Student: The target is a GIY-YIG domain-containing protein from a marine sediment metagenome: MPLADLLMERFKVRTRAVENPKAVTKAKDTAQIILSNNPNRLGFVIVNLGAEVCYVGLTREIEAATRGIRLDANGGIVSMIWDEDFDMVAWGWWIIAASGTPAVYCIEIVEY

The starting design is a 74-residue minibinder: NIEDLIQKIIELRLRTKEQAKSNDKEFAIDIWQAFKRVRSEIKAIDTSDKEAKENLFEFANELMRESISEFQNQ

This is the structural model for those sequences.
């Protein structure tokens, strides 16, 4: 049984995978939102596809090398899932590049 | 060992209560990282008592969930 069908049967929820944004994001040296606050989010993955380091954090005031979660160049990744990472999954997330404009991919699983 | 990990979990919970007073969500990332490290240490325990290992893991999860949620309602 697919996971989506199990969730509907046992918890009466529908789920879908969503790219966020719908296209690859270019991170830059000023903080920008990569995931808006969404109480219906069940999980997400953010991947740094670019050649420059990125950081993700919970507020606009993320600072490279001192705050947030480091995403190493060329495949650095952070992922969270509702049953392992709890409320943080649903919160808003910000991203900043240490330099340049590295490409970043983000996908989220949401209930609807 | 299990007893040391129990003590680490309790200390993390106490640290959370102090850090949540600051209303700085970036401390939630620090707490989240520390609990994930403890959960990894629990999974690495070589023991024949699988139930004790699973109970310790669930204890860490319960306290992690409570700790993270304290940063939400500031």
């Amino acid at each position: 049984m697919p996971l989506a069908d199990l969730l509907m049967e046992r918890f009466k929820v529908r789920t879908r995978a969503v790219e966020n944004p719908k296209a690859v994001t270019k991170a830059k040296d000023t903080a920008q939102i990569i995931l808006s606050n969404n109480p219906n989010r069940l999980g997400f993955v953010i991947v740094n596809l670019g050649a420059e380091v990125c950081y993700v954090g919970l507020t606009r005031e993320i600072e490279a090398a001192t705050r947030g979660i480091r995403l190493d160049a060329n495949g650095g990744i952070v992922s969270m899932i509702w049953d392992e990472d709890f409320d943080m999954v649903a919160w808003g997330w910000w991203i900043i590049a240490a330099s340049g404009t590295p490409a970043v991919y983000c996908i989220e699983i949401v209930e609807y | 060992n299990i007893e040391d990990l129990i003590q680490k979990i309790i200390e993390l919970r106490l640290r959370t209560k102090e850090q949540a007073k600051s209303n700085d969500k970036e401390f939630a990332i620090d707490i989240w990282q520390a609990f994930k490290r403890v959960r990894s240490e629990i999974k690495a325990i070589d023991t024949s008592d699988k139930e004790a290992k699973e109970n310790l893991f669930e204890f860490a999860n319960e306290l992690m969930r409570e700790s993270i949620s304290e940063f939400q309602n500031q």

Where do they meet?

Tutor: The binder's second and third helices cover a hydrophobic patch that includes target L58, I69, M80, F86, M88, W91 and W93. Target T59, R67, E84 and D85 supply polar contacts. No binder here has been made or tested, so all structures and outcomes are computed. Each trial makes substitutions in the best binder so far, the parent sequence.

Student: The first trial is K25E+R39K+I68K. In helix 2, K25 touches target L58 and W91, and R39 hydrogen-bonds to the target's E84 backbone. In helix 3, I68 meets target M88 and W91. Would swapping in this variant improve our hit?

Tutor: No, a large setback is predicted, with no reliable binding arrangement. Placing lysine's charge against hydrophobic side chains is a plausible cause.

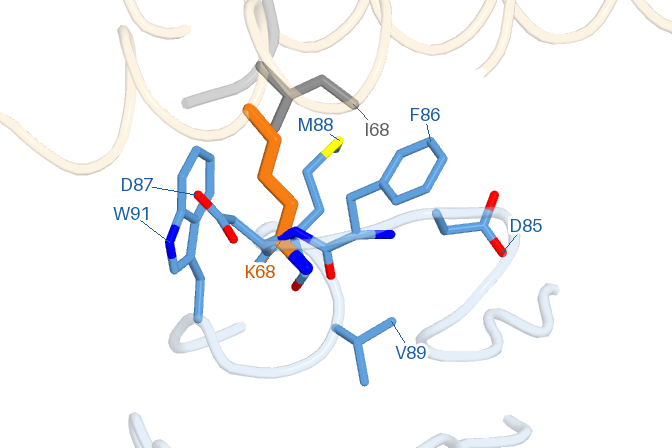
I68K overlaid on the parent's pose near target M88 and W91, with the old side chain gray, the new one orange and target residues blue. Only one of the repeated predictions is pictured each time, with dashes for its possible hydrogen bonds; the description keeps to bonds found in a majority of the models.

Student: In helix 2, A28 touches target W91, and I29 sits among target G57, L58, I69 and W93. In helix 3, M64 meets target F86. Is complex formation favoured or disfavoured by A28S+I29Y+M64F?

Tutor: Strongly disfavoured in the prediction, and no convincing complex emerges. The aromatic rings may be too bulky for these sites.

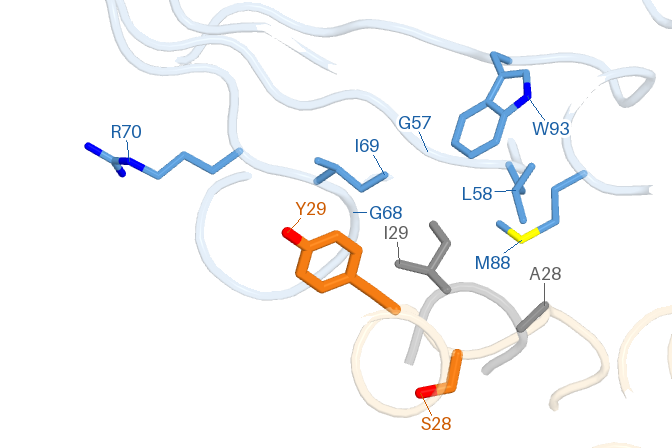
I29Y and A28S overlaid on the parent's pose near target L58, I69 and W93.

Student: In helix 2, E26 hydrogen-bonds to target T59 and the L58 and T59 backbone, and touches target R67; D30 has no steady partner. I68 meets target M88 and W91. Does E26N+D30E+I68L tend to improve or spoil binding?

Tutor: It greatly improves predicted binding, and this becomes the parent sequence. N26 bonds to target T59 and the L58 backbone while resting against target L58 and R67. E30 grazes target T66 and R67. L68 keeps target M88, while target W91 gains packing from binder F71 and a hydrogen bond from binder Q72. Shorter, neutral asparagine may fit the target loop better, and leucine may let helix 3 settle, but their effects cannot be separated.

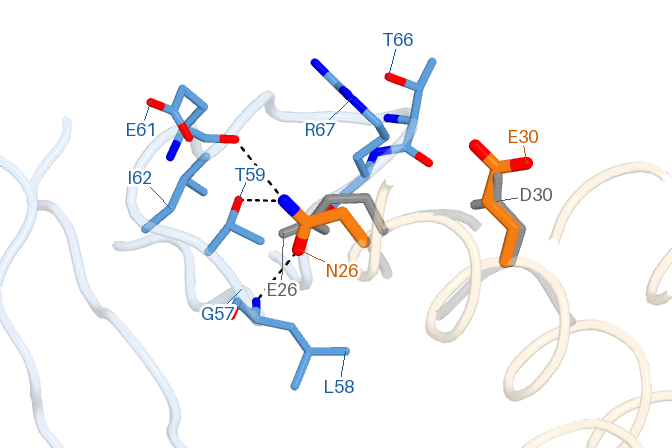
E26N and D30E beside target L58, T59, T66 and R67.

Student: N26 bonds to target L58 and T59, R39 to the target's E84 backbone, and N61 in helix 3 touches target F86. If the binder carried N26L+R39K+N61I, would binding get stronger?

Tutor: No, it is predicted to weaken sharply, leaving the binder's placement uncertain. Leucine's side chain cannot hydrogen-bond, which may matter at position 26.

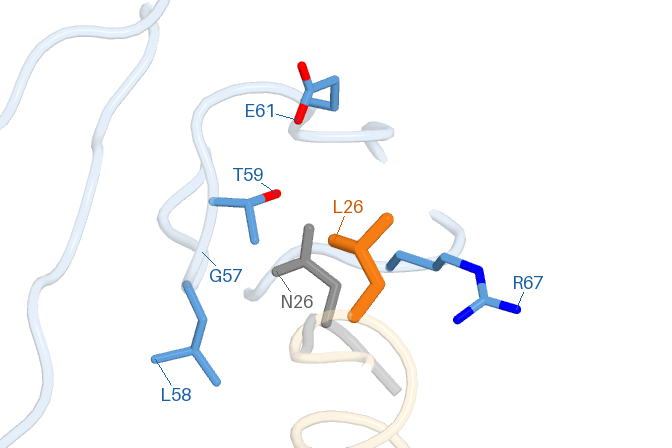
N26L beside target L58, T59 and R67.

Student: I10 in helix 1 and N73 near the binder's end lack steady target contacts, while N26 holds target L58 and T59. Would I10F+N26E+N73S bind any differently from the parent sequence?

Tutor: Yes, far more weakly, as modelled. E26 recovers its original hydrogen bonds, F10 and S73 gain no partners, and Q72 loses its bond to target W91. This fits a preference for asparagine, though F10 could also disturb the binder's fold.

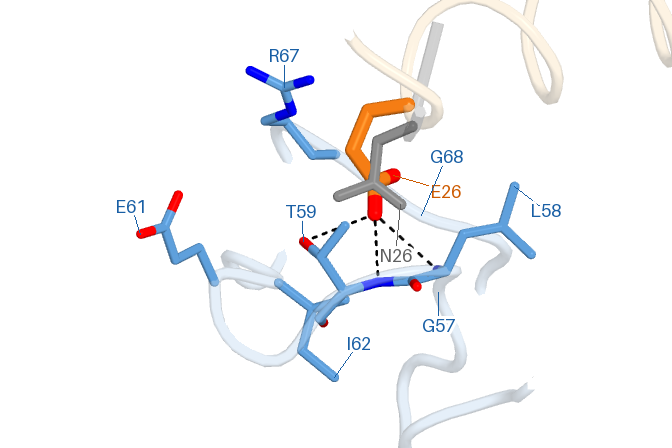
N26E beside target L58, T59 and R67.

Student: Next is N26Q+F27L+R39K. N26 bonds to target L58 and T59, neighbouring F27 leans on target R67, and R39 reaches target E84. Does this variant retain less affinity?

Tutor: Yes, much less is predicted. Q26 bonds to the target's G68 backbone instead, L27 loses target R67, and K39 keeps the backbone bond. Binder I29 and Q72 also release target W93 and W91, respectively. Glutamine's extra length may shift the binder.

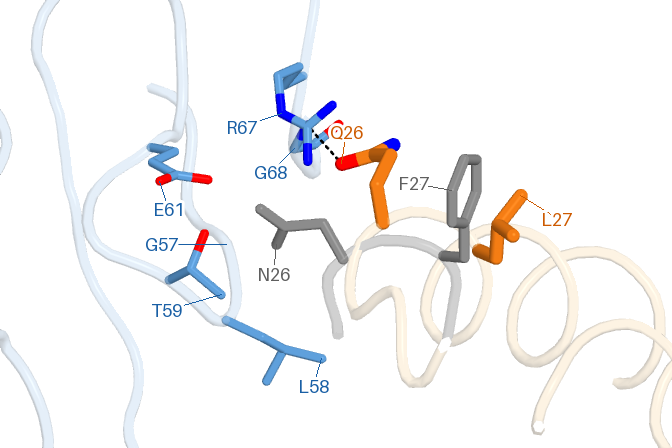
N26Q and F27L near target T59, R67 and G68.

Student: D24, in the loop before helix 2, forms a salt bridge with target R67. Within that helix, Q33 has no steady partner and K36 grazes target D85. Would switching to D24A+Q33E+K36L improve our hit?

Tutor: No, it is a major predicted setback, without a dependable complex. Alanine cannot form the salt bridge, and the other substitutions make helix 2 more negative, perhaps repelling target D85.

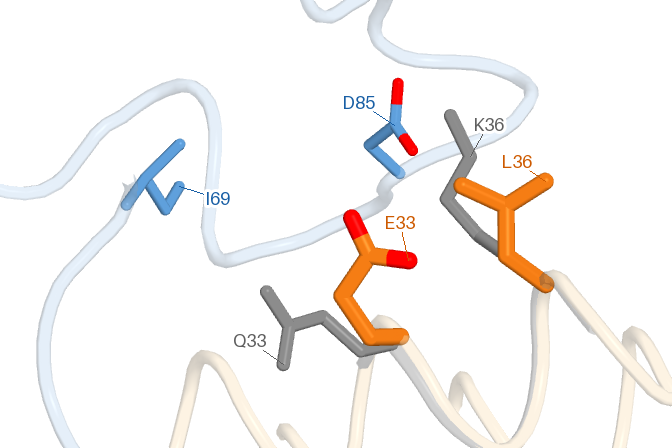
K36L and Q33E overlaid on the parent's pose near target I69 and D85.

Student: Along helix 3, M64 meets target F86, S69 brushes target D87, and F71 rests on target W91. Does M64W+S69N+F71M favour or disfavour complex formation?

Tutor: It heavily disfavours it in the prediction, and the docking is unresolved. Tryptophan may crowd target F86, while methionine gives up an aromatic partner for target W91.

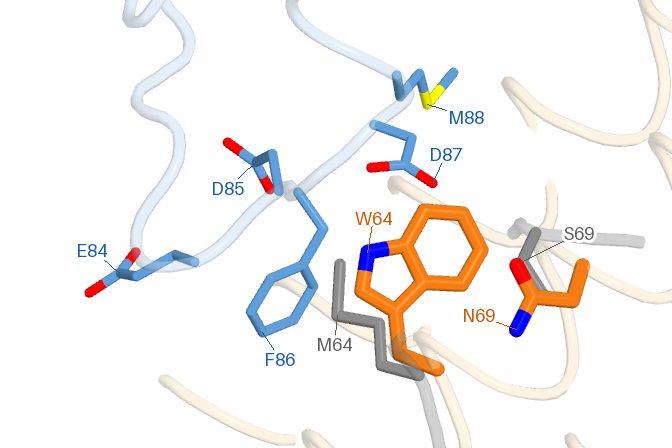
M64W and S69N near target F86 and D87.

Student: N26 bonds to target L58 and T59, loop residue I45 has no steady partner, and Q72 bonds to and touches target W91. Does N26Q+I45L+Q72R tend to improve or spoil binding?

Tutor: It tends to spoil predicted binding. Q26 again moves to target G68, and I29 again loses target W93. R72 and K25 lose target W91, although binder N73 picks it up, perhaps softening the loss. The repeated shift suggests that glutamine fits differently from asparagine despite sharing its amide.

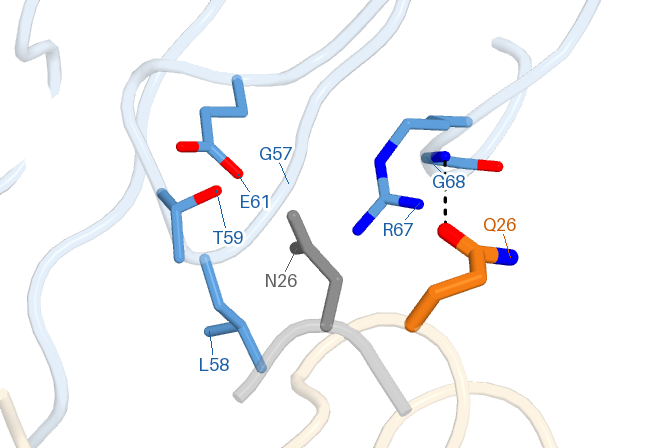
N26Q beside target L58, T59, R67 and G68.

Student: N26 holds target L58 and T59; in helix 3, R65 lies against target F86 and S69 skims target D87. Would binding get stronger with N26R+R65L+S69R?

Tutor: No, it is expected to get much weaker, with no trustworthy arrangement. Arginine at 26 may be too long, and brings positive charge near target R67.

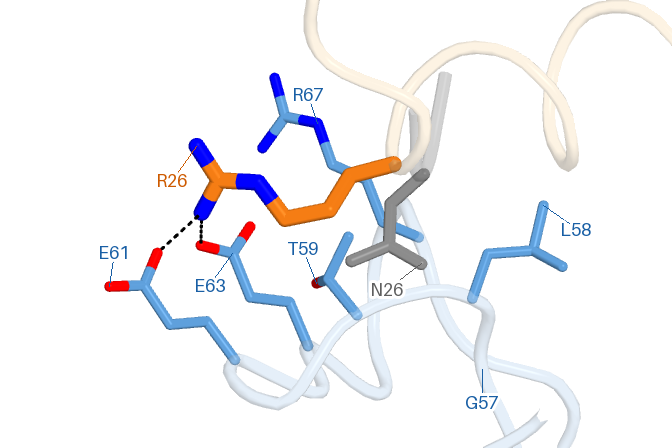
N26R near target T59, E61 and R67.

Student: Q33 lacks a steady partner, M64 touches target F86, and L68 touches target M88. Would Q33N+M64F+L68K leave the binder binding any differently?

Tutor: Yes, far more weakly by prediction, and its position is unclear. Both F64 and K68 have now appeared in two poor variants, suggesting trouble with bulk or buried charge without isolating either.

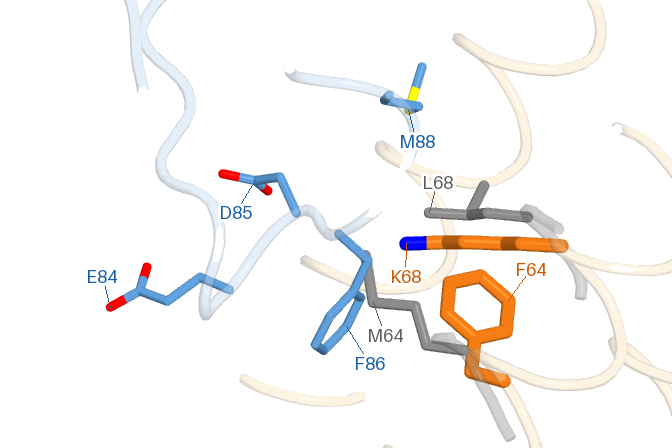
L68K and M64F overlaid on the parent's pose near target F86 and M88.

Student: E30 lightly contacts target T66 and R67, while M64 and R65 both meet target F86. Does E30L+M64V+R65M retain less affinity than the parent sequence?

Tutor: Yes, its predicted affinity is far lower, and no clear binding mode appears. Short, branched valine may fail to reach target F86, and it suits helices less well than methionine.

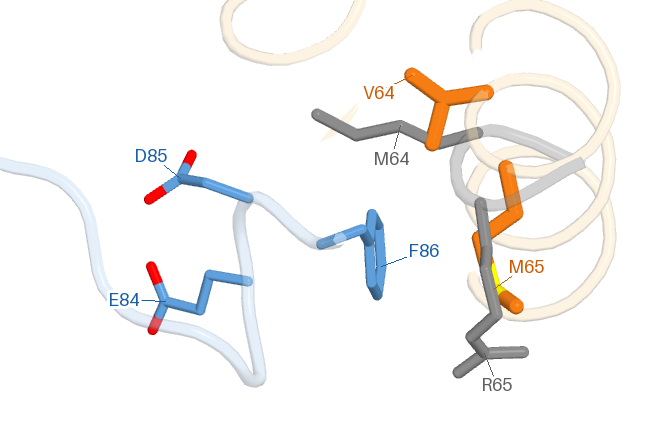
M64V and R65M near target E84, D85 and F86.

Student: I6 and Q19 in helix 1 and K43 in helix 2 make no steady target contact. Would swapping the parent sequence for I6R+Q19L+K43R improve our hit?

Tutor: Yes, an improvement is predicted, and this becomes the parent sequence. None of the new residues steadily touches the target either, so contacts do not explain the gain.

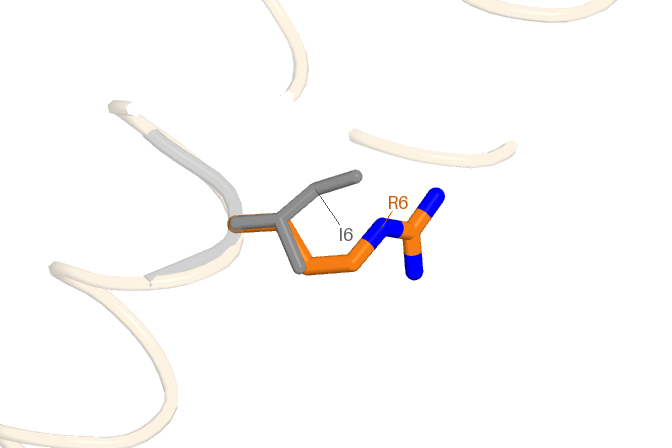
I6R, with no target residue close enough to be drawn.

Student: K25 touches target L58 and W91, N26 bonds to target L58 and T59, and N61 meets target F86. Is complex formation favoured or disfavoured by K25I+N26W+N61M?

Tutor: Strongly disfavoured, as computed. I25 keeps the same partners and M61 adds target E84. W26 spreads across target G57, T59, I62, R67 and G68 but lacks the L58 backbone bond. D24 loses its salt bridge to target R67, and I29 loses target I69 and M88. The large ring may gain contacts by displacing more valuable ones.

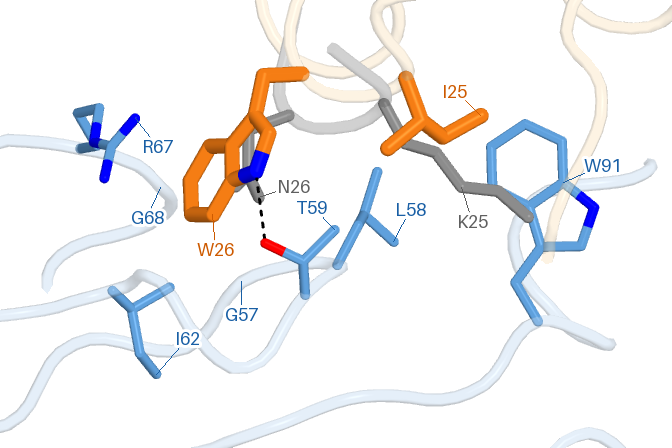
N26W and K25I near target L58, T59, R67 and W91.

Student: I29 now nestles among target L58, G68, I69, M88 and W93. K36 brushes target D85, and F71 meets target W91. Does I29Y+K36P+F71W tend to improve or spoil binding?

Tutor: It badly spoils predicted binding, leaving no credible complex. Tyrosine may overfill the hydrophobic site, and proline probably disrupts helix 2.

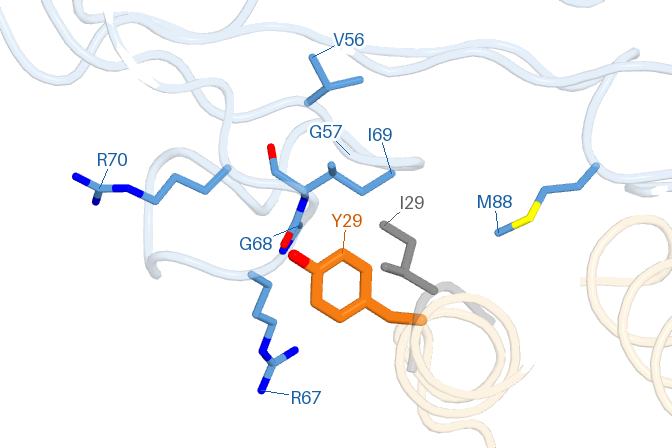
I29Y overlaid on the parent's pose near target G68, I69 and M88.

Student: K25 lies against target L58 and W91, R65 against target F86, and F71 against target W91. If the binder carried K25L+R65H+F71L, would binding strengthen?

Tutor: No, modelled binding weakens greatly. L25 and H65 keep those partners, but L71 no longer holds target W91. That points tentatively to the loss of phenylalanine's ring.

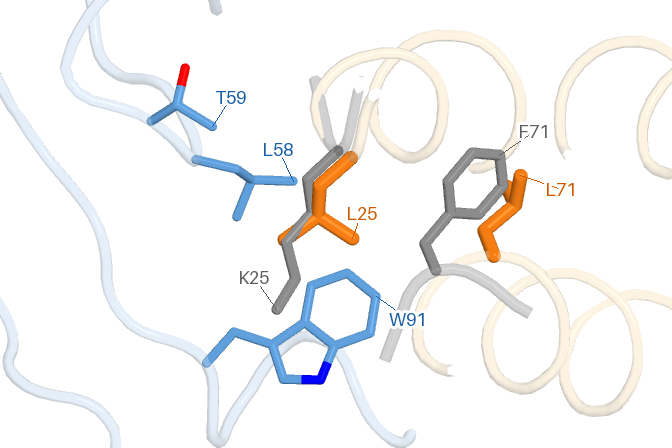
K25L and F71L near target L58, T59 and W91.

Student: A28 and Q72 both contact target W91, and I29 fills the site around target L58 and I69. Would A28R+I29V+Q72N bind any differently?

Tutor: Yes, much more weakly in the prediction, with no settled placement. Arginine may not fit where alanine sits, while V29 and N72 may fall short of their partners.

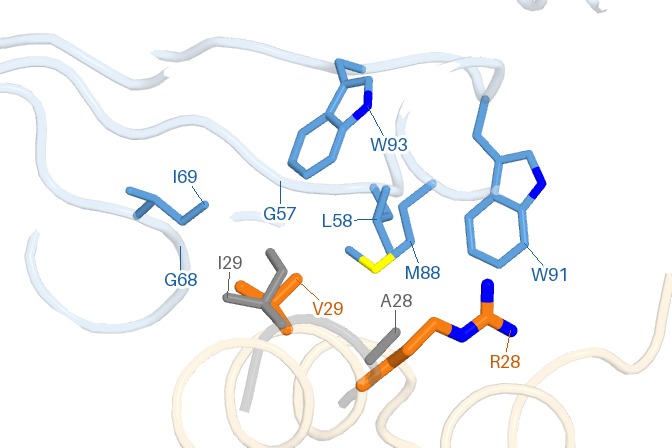
I29V and A28R near target L58, I69, W91 and W93.

Student: N26 bonds to target L58 and T59, I29 occupies that hydrophobic site, and R65 touches target F86. Does N26G+I29E+R65Q retain less affinity?

Tutor: Yes, far less is expected, and no reliable complex is found. Glycine removes the bonding side chain and can loosen a helix, while glutamate would probably bury a charge.

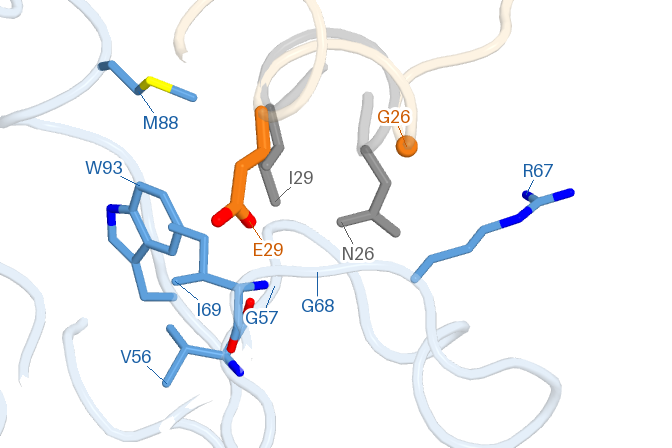
I29E and N26G overlaid on the parent's pose near target I69, M88 and W93.

Student: Which design is best overall?

Tutor: The one carrying E26N+D30E+I68L and I6R+Q19L+K43R. It is predicted to bind far better than the start, with a confidently modelled interface. Its sequence is: NIEDLRQKIIELRLRTKELAKSNDKNFAIEIWQAFKRVRSEIRAIDTSDKEAKENLFEFANELMRESLSEFQNQ

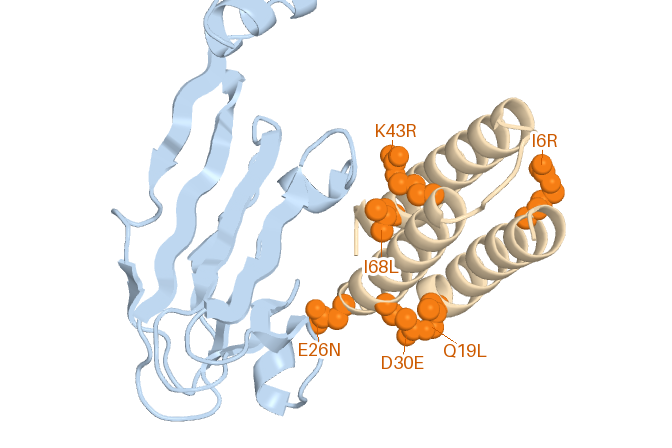
The whole final complex, with the target pale blue, the binder pale orange and side chains that differ from the start as orange spheres.

Student: What does this target want from a binder?

Tutor: The substitutions come in groups, so preferences at single positions are inferences. The predictions favour a closely fitted hydrophobic centre: binder I29 among target L58, I69 and W93, and binder L68 on target M88. Binder W32, never varied, covers target I69, M80 and M88 and bonds to target D85. Target W91 appears best served by the binder's small A28, aromatic F71, hydrogen-bonding Q72 and long K25, and target F86 by binder N61, M64 and R65.

At the polar edges, they favour a compact asparagine at 26 bonding to target L58 and T59, an acidic D24 pairing with target R67, and R39 reaching the target's E84 backbone. They argue against longer or nonpolar side chains at 26, charge at 29 or 68, extra bulk at 28, 29 or 64, shortening 29 or 64 to valine, and proline within helix 2.